Reading a binder interface against a Mycobacteriales thioesterase domain-containing protein

The target is a thioesterase domain-containing protein from Mycobacteriales.

Target sequence: MSRNHDHLGPTVVEVALRWGDMDLLGHINNVQIARLFEEARVRAMNAWFGDRRQGGMGLVVAHQEIEFTASLMYSVEPARCEVVVSRIGGKSFDFACRLIDAQGVTCALNETTVTAIDLGAGRAMELPAELREMLQARQGEPAPFRRRR

Starting minibinder sequence: GYRIIIDFEEPLGFLAAGELAVQAVEIADFLEDLPLPPGQGIEFTEIVRIYDDDDDDDDDEVVLVRIRAEVDEDGELVVRLEVEVIPEEDLR

Predicted starting complex, target first:
């Protein structure tokens, strides 16, 4: 049982809040929150993989889910997006993300399923071992959606 | 709050998926003002042009989005988008 050595904790991406994204009550628009999650996922992947791109493999999105749980207030301090890998399958994996304001309040949740594609064959492919190991180092809990089934 | 779920019949690149997430939120914000009792919903379809990553290849520039919005039994608005890529073949 060596799972303890694979836990690096969430990757924290700080995302700046823009004054112009506020509504009249000082809340950041939910549209802009969706863009913050996208930015956070891209930055986390770049931090994890760097320039180790696999030729012939693409990563594509098969599913997304976003839940807005509290208003995000503007602040000059950045908000924080915590990113983990919540599931690793044979050909796909999930990101789970929490957006947290400067006061520590969770404002939104996101999960995104990403599938590896063999670009030459045009179909899903198994996750290469190196990628799987990098994802395993980043595993964490799924986003706590108000789940249903 | 509300929840958005997007299922891609054909998976898309990160930029295109991000643009659809933005559009889903815009739709949900519009729908939030509609009086939908639990168990009732609306469904409609929209054709969307998505700017791809860079060149892409196959013509995934136009998609059909089926949108379905319902208030579930817990009282939460859930907006689900099902996305299908459509080739632009019949012009003409």
């Amino acid at each position: 049982m060596s799972r303890n050595h694979d836990h690096l904790g969430p990757t924290v991406v700080e995302v700046a809040l823009r004054w112009g994204d506020m509504d009249l009550l000082g809340h950041i628009n939910n549209v802009q929150i969706a863009r913050l999650f996208e930015e956070a996922r891209v930055r986390a992947m770049n931090a994890w993989f760097g320039d180790r791109r696999q030729g012939g493999m693409g990563l594509v999105v098969a599913h997304q889910e976003i839940e807005f749980t509290a208003s995000l207030m503007y602040s000059v301090e950045p908000a924080r997006c915590e990113v983990v890998v919540s599931r690793i399958g044979g050909k796909s994996f999930d990101f789970a993300c929490r957006l947290i304001d400067a006061q520590g309040v969770t404002c939104a949740l996101n999960e995104t399923t990403v599938t590896a594609i063999d670009l030459g064959a045009g179909r899903a492919m198994e996750l290469p071992a190196e990628l799987r190991e990098m994802l395993q180092a980043r595993q964490g809990e799924p986003a706590p959606f108000r789940r249903r089934r | 709050g509300y929840r958005i779920i997007i299922d891609f019949e054909e998976p898309l690149g990160f930029l295109a998926a991000g643009e659809l997430a933005v559009q889903a939120v815009e739709i949900a914000d519009f729908l939030e003002d509609l009086p939908l009792p639990p168990g009732q919903g609306i469904e409609f379809t929209e054709i969307v042009r998505i700017y791809d990553d860079d060149d892409d290849d196959d013509d995934d520039e136009v998609v059909l989005v089926r949108i379905r919005a319902e208030v579930d039994e817990d009282g939460e608005l859930v907006v689900r988008l099902e996305v299908e890529v459509i080739p632009e073949e019949d012009l003409r």

The structures and binding outcomes described here all come from prediction, and none has been measured.

Each mutant is compared with the parent sequence, the best design so far, and every swap is in the binder. What does A17S+V25W do in the binder's first helix?

Result: The mutant is a much poorer predicted binder, with no reliable pose on the target. In the parent, A17 rests against the target's V61 and hydrogen bonds to Q64 through its backbone, while V25 fits against the target's N30, V31 and F68. Tryptophan may be too bulky there, though the polar serine could also contribute. Both swaps are dropped.

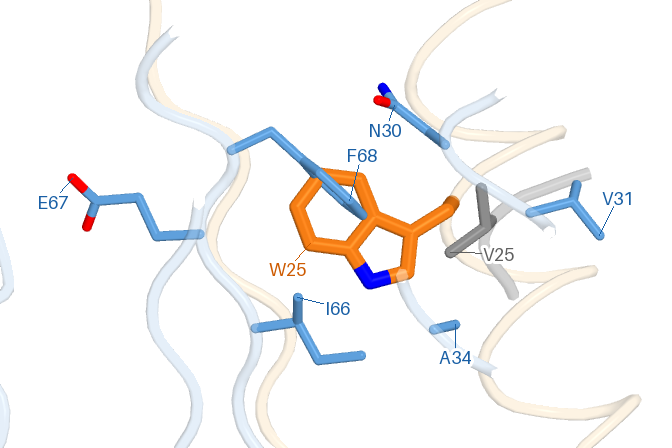
V25W is overlaid on the parent's pose near target N30, V31 and F68, with the old side chain gray, the new one orange and target residues blue. Here and below, any dashes link polar atoms that lie close in one sampled model; the discussion ignores those that don't recur across predictions.

What about P11I+L12F, in the loop leading into that helix?

Result: This is a poorer predicted binder, and its placement is uncertain. The parent's P11 lies against target V60 and A62, and L12 forms a backbone hydrogen bond with V61. Losing proline's rigid ring or adding an aromatic neighbor might disturb the loop shape that supports this bond.

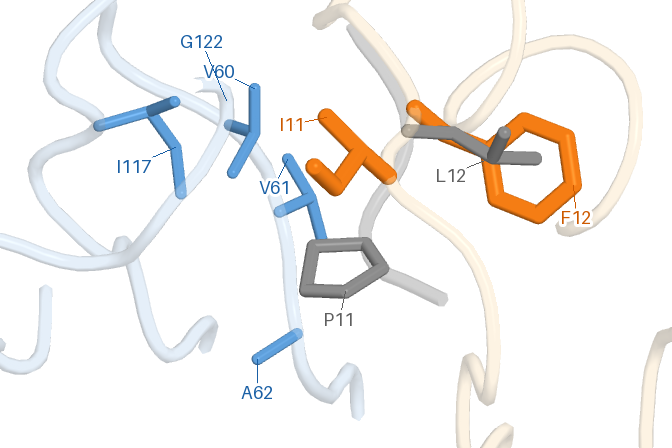
P11I+L12F is shown with target V60, V61 and A62.

How does I6T+D74H fare, with one swap in the first strand and one in a later loop?

Result: It is about as good a predicted binder as the parent, which stays. T6 keeps the backbone pairing with target Q64 and adds a backbone hydrogen bond to H63. H74 leans on target R147, where D74 only grazed R146, but binder R3 loses its salt bridge to target E67. Gains and losses may roughly cancel.

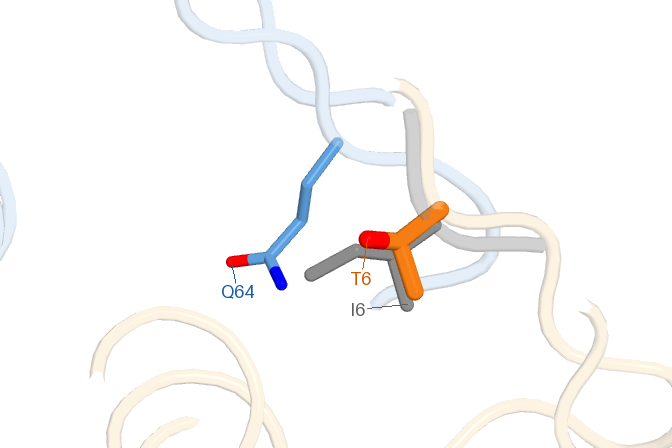
I6T is shown beside target Q64.

What happens with I6V+V22I, which shortens a strand side chain and lengthens a helix one?

Result: The mutant is a better predicted binder and becomes the parent sequence. V6 still pairs with the backbone of target Q64, and I22 touches V31 and R35 as valine did. Binder R3 now packs against target E67 and I4 against I66, while F8 loses touch with H63. The strand may sit more snugly, but neither swap can be credited alone.

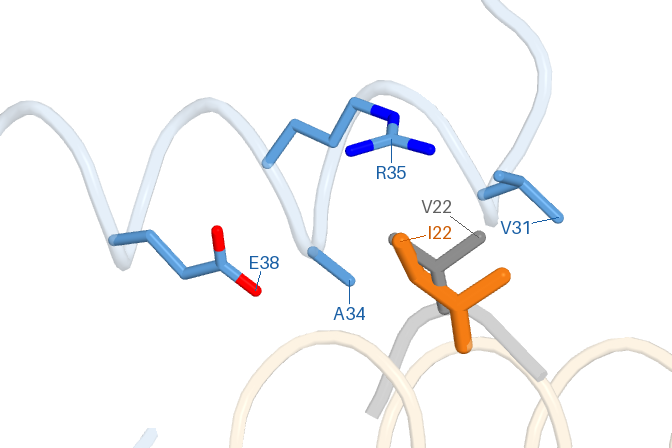
V22I is shown with target V31, A34, R35 and E38.

How does the new parent respond to L12Y+V25A?

Result: It becomes a far poorer predicted binder, and no dependable pose emerges. Alanine probably leaves empty space where V25 met target N30, V31 and F68. Tyrosine also puts an aromatic ring back at position 12, whose backbone bonds to target V61, so either swap could be responsible.

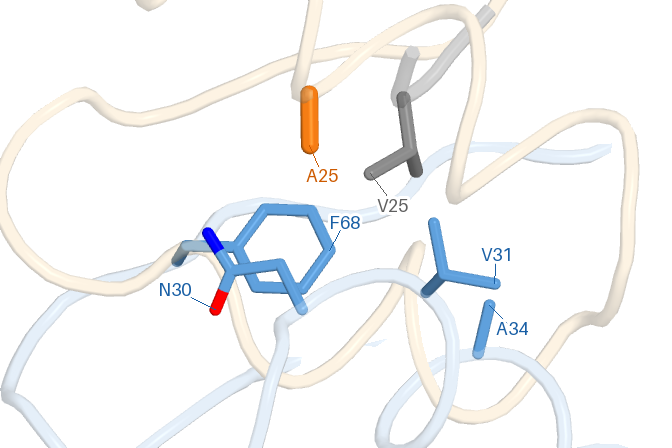
V25A is overlaid on the parent's pose near target N30, V31 and F68.

What follows from R3D+A17M, in the first strand and first helix?

Result: A much poorer predicted binder follows, with no settled position on the target. Binder R3 forms salt bridges with target E65 and E67 and hydrogen bonds to the backbone of R146. Aspartate would face those glutamates with a like charge, a likely source of repulsion. Methionine may also crowd the spot where A17 meets target V61.

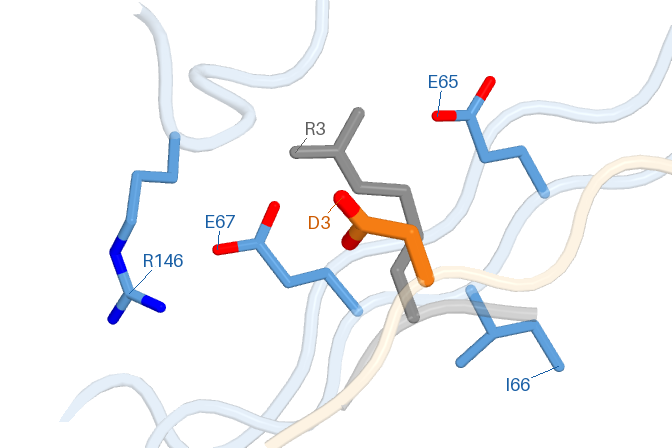
R3D is overlaid on the parent's pose near target E65, E67 and R146.

What about two changes of charge, L12E+E76R, in the loop and the fourth strand?

Result: This mutant is a far poorer predicted binder. E76 sat near the like charge of target E67 and formed a salt bridge with R146. R76 reverses this, pairing with E67 but approaching the positive R146. E12 loses the backbone bond to target V61 and instead touches I117, R123 and A124, while binder F14 comes away from L59 and V114. The loop seems displaced, which may outweigh any new salt bridge.

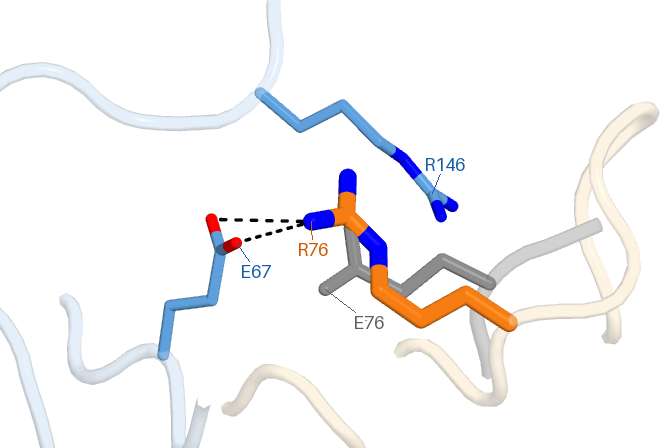
E76R is shown with target E67 and R146.

How does F14R+A17G fare near the start of the helix?

Result: It is a much poorer predicted binder and cannot be placed with confidence. The parent's F14 nestles among target L59, V60, V61 and V114, a hydrophobic patch that should suit a charged arginine badly. Glycine also removes the methyl group with which A17 meets V61, and may loosen the helix.

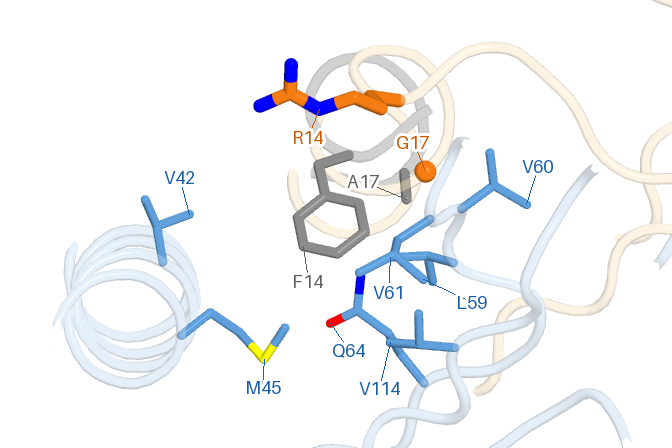
F14R+A17G is shown with target M45, L59, V60, V61 and V114.

What do two smaller residues, I5G+I22S, do to the strand and helix?

Result: They make a far poorer predicted binder. I5 lay against target E65 and I22 against V31 and R35, whereas G5 and S22 only brush their neighbors. New contacts appear, including a salt bridge from binder R80 to target E65, but apparently do not make up for the lost packing. Glycine is also a poor strand former.

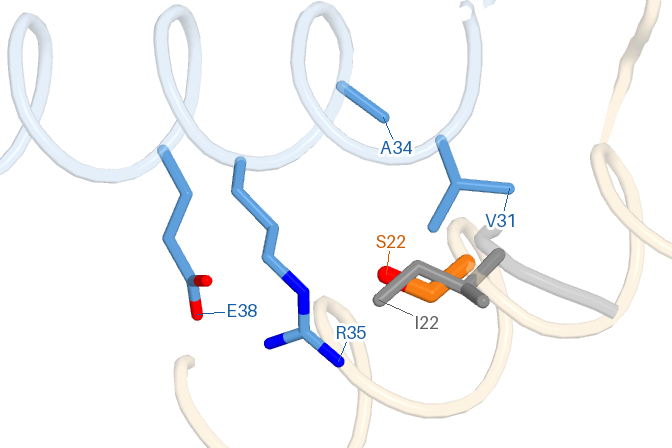
I22S is shown with target V31, R35 and E38.

What about F14Y+V25L, two chemically conservative swaps in the helix?

Result: The pair gives a much poorer predicted binder, without a trustworthy pose. Tyrosine adds a hydroxyl where F14 meets the nonpolar patch around target L59 and V114. Leucine branches farther from the backbone than valine and may fit differently against target V31 and F68. This mutant cannot separate the two effects.

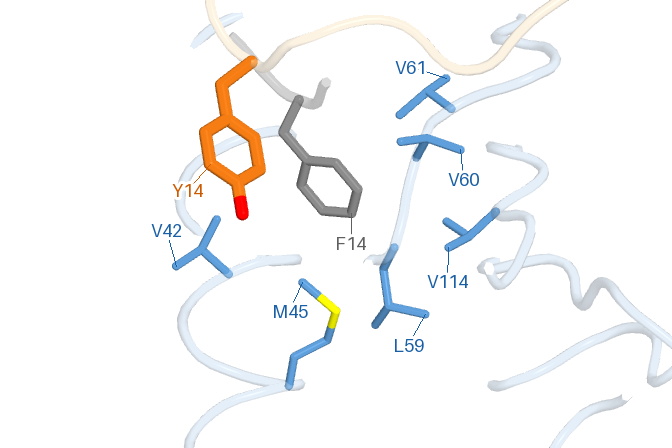
F14Y is overlaid on the parent's pose near target L59, V61 and V114.

How does the same leucine fare with another helix swap, in E19T+V25L?

Result: Again the mutant is a far poorer predicted binder, with its position unresolved. Binder E19 only skims target R35 and E38 in this parent, so little direct contact is at stake there. Suspicion falls on V25L, the swap shared with the previous mutant, although threonine could also weaken the helix.

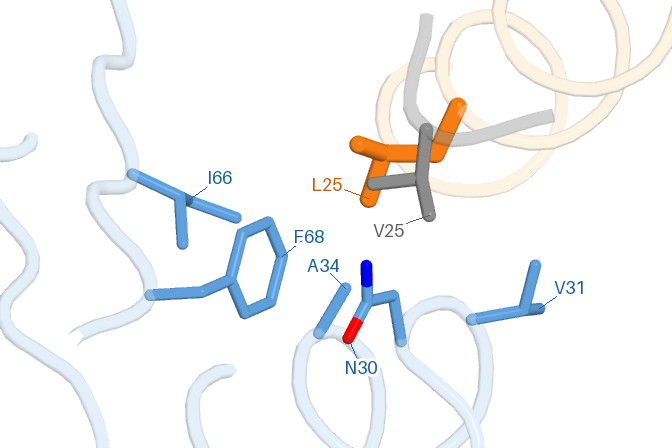
V25L is shown with target N30, V31 and F68.

And how does the tyrosine fare in F14Y+D29A?

Result: This too is a much poorer predicted binder that finds no reliable pose. Binder D29 hardly reaches target N30, and alanine usually sits well in a helix. F14Y is therefore the likelier cause, perhaps because the hydrophobic patch offers its hydroxyl no partner.

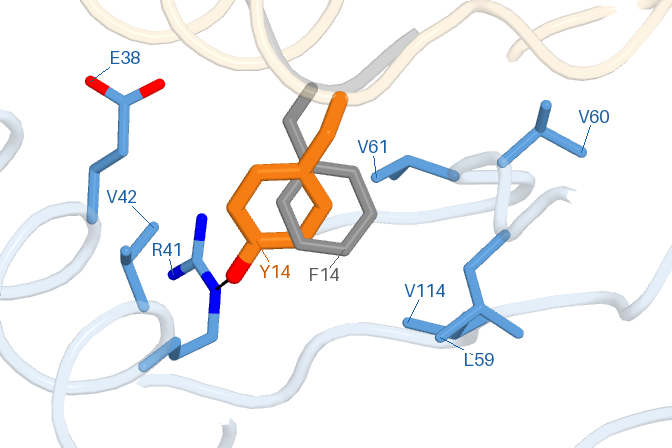
F14Y is shown with target V42, L59, V61 and V114.

What comes of F8W+E73D, in the first strand and the later loop?

Result: The mutant is a far poorer predicted binder, and its docking is uncertain. F8 packs against target V61 and A62 and pairs with the backbone of A62, while E73 has only a glancing contact with target R148. The larger tryptophan ring plausibly disrupts the end of the strand pairing, though it is not tested alone.

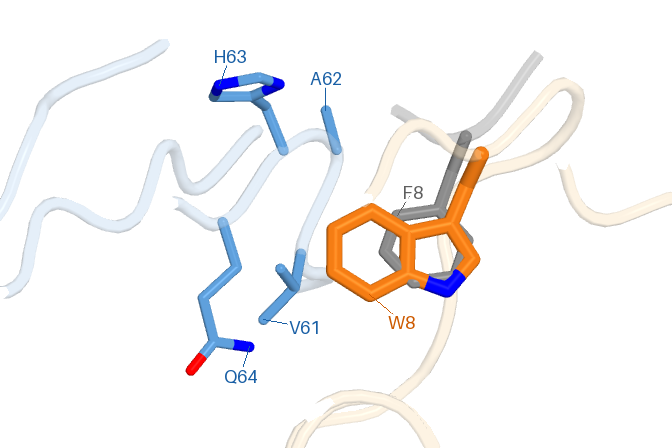
F8W is shown with target V61, A62, H63 and Q64.

What about Y2R+P11E, which places charges at the start of the first strand and in the loop after it?

Result: It yields a much poorer predicted binder with no convincing pose. Y2 packs against target N30 and F68, hydrogen bonds to N30 and pairs with the backbone of F68. P11 covers target V60 and A62. Both swaps trade a ring for a flexible, charged chain, which probably suits these largely nonpolar surfaces less well.

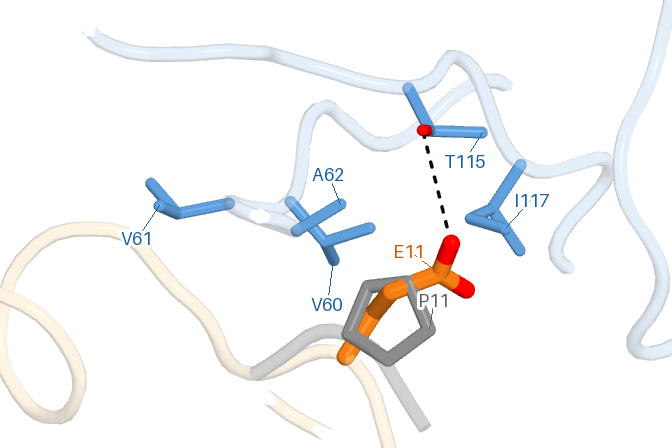
P11E is shown with target V60, V61 and A62.

How does L15S+G18T fare, with two small polar residues in the helix?

Result: The mutant is a much better predicted binder and takes over as the parent sequence. G18 scarcely reached target E38 and Q64, but T18 packs against R35 and E38 and hydrogen bonds to E38. L15 had no consistent target contact, and S15 just grazes E38. Binder R3 and D74 also gain contacts with target R147, while A17 loses its backbone bond to Q64. The contacts suggest that threonine fills a gap with a suitable polar group, although serine may share the credit.

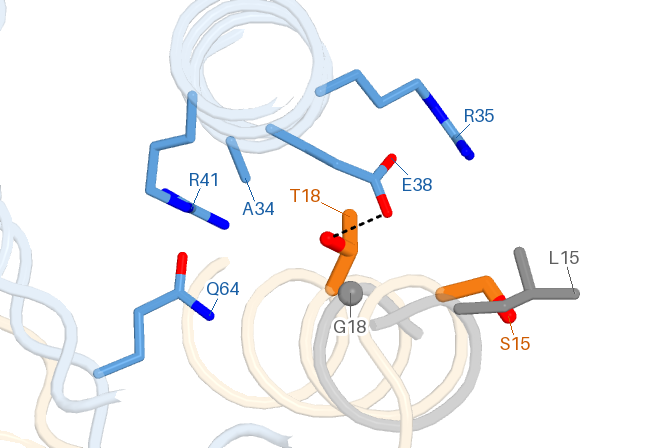
L15S+G18T is shown with target A34, R35, E38 and R41.

What does I4M+V6I do in the first strand?

Result: It makes a far poorer predicted binder. M4 keeps the packing and backbone pairing with target I66, and I6 still pairs with Q64 while adding a backbone bond to H63. Binder R3 loses packing against target E65 and R147, and D74 leaves R147. A subtle shift of the strand is possible, but these contacts do not clearly explain so large a drop.

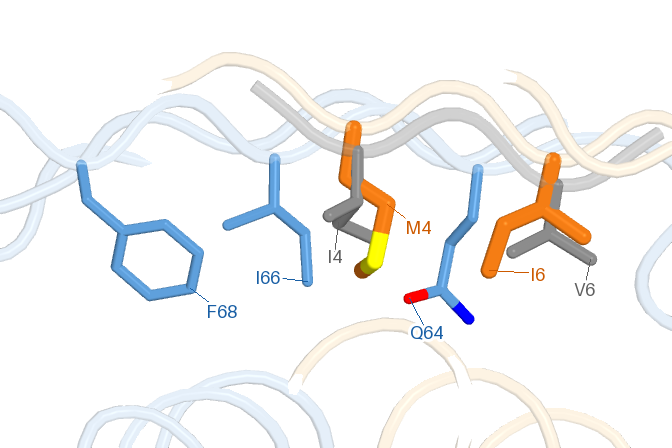
I4M+V6I is shown with target Q64, I66 and F68.

What about V25I+E76Q, in the helix and the fourth strand?

Result: This is a better predicted binder, and both swaps enter the parent sequence. I25 keeps the contacts with target N30, V31 and F68. Unlike leucine, isoleucine retains valine's branch next to the backbone, which may be the shape this site needs. Neutral Q76 removes a like charge beside target E67 and now only skims E67 and R146. Binder T18 also gains packing against target A34. Either swap could account for the improvement.

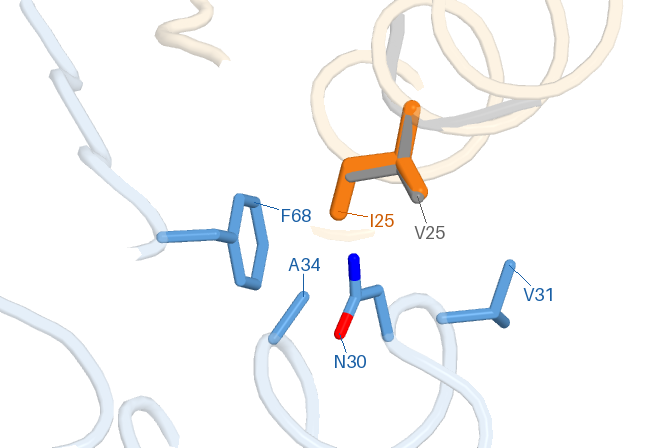
V25I is shown with target N30, V31, A34 and F68.

How does I5F+A21V fare, enlarging a residue in both the strand and the helix?

Result: The mutant is a much poorer predicted binder and is set aside. F5 touches target H63 as well as E65, and V21 presses on Q64, which alanine hardly reached. However, binder T18 loses its packing against target A34 and R35. The extra bulk may nudge the helix out of place, so added contacts need not mean a better fit.

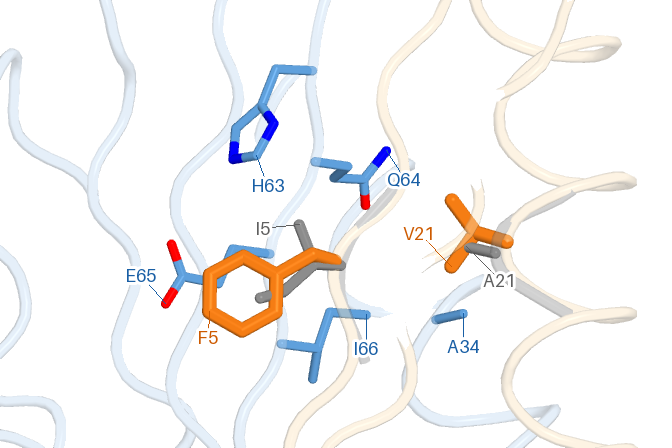
I5F+A21V is shown with target A34, H63, Q64 and E65.

The best design overall carries I6V+L15S+G18T+V22I+V25I+E76Q. It is a far better predicted binder than the starting design, and its interface is modelled with confidence.

Final sequence: GYRIIVDFEEPLGFSAATELAIQAIEIADFLEDLPLPPGQGIEFTEIVRIYDDDDDDDDDEVVLVRIRAEVDEDGQLVVRLEVEVIPEEDLR

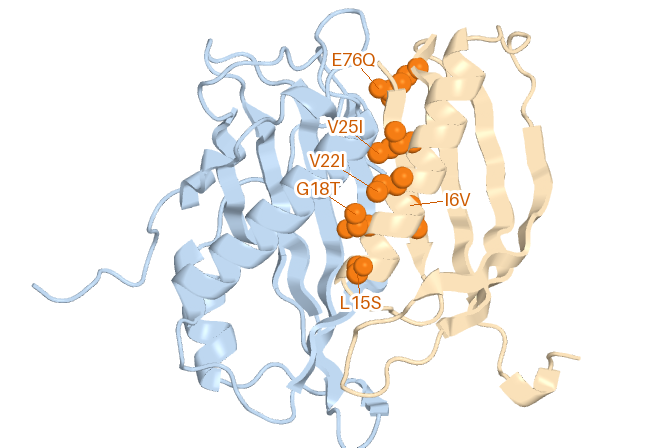
The whole final complex is shown with the target pale blue, the binder pale orange and the side chains that differ from the start as orange spheres.

Against this target, the predictions favor a binder strand whose backbone pairs with the target strand from F68 back to A62, followed by a loop that bonds to V61. On the binder, they favor aromatic Y2 and F8, branched hydrophobic residues at 4 and 5, compact V6, and the original P11 and L12. Positive R3 complements target E65 and E67, and the acidic E73 and D74 pair with target R147. Neutral glutamine appears to suit binder position 76, between opposite target charges.

Along the binder's helix, the predictions favor phenylalanine at 14 for the hydrophobic patch around target L59, V61 and V114, small alanines at 17 and 21, and threonine at 18 to bond with target E38, accompanied by serine at 15. Isoleucine suits 22 and 25, on either side of target V31.

They disfavor a negative charge at binder position 3, polar groups at 14, tryptophan at 8, remodelling of the loop at 11 and 12, loss of side-chain bulk at 5 and 22, and tryptophan, alanine or leucine at 25. Because every mutant carries two swaps, each of these preferences remains an inference.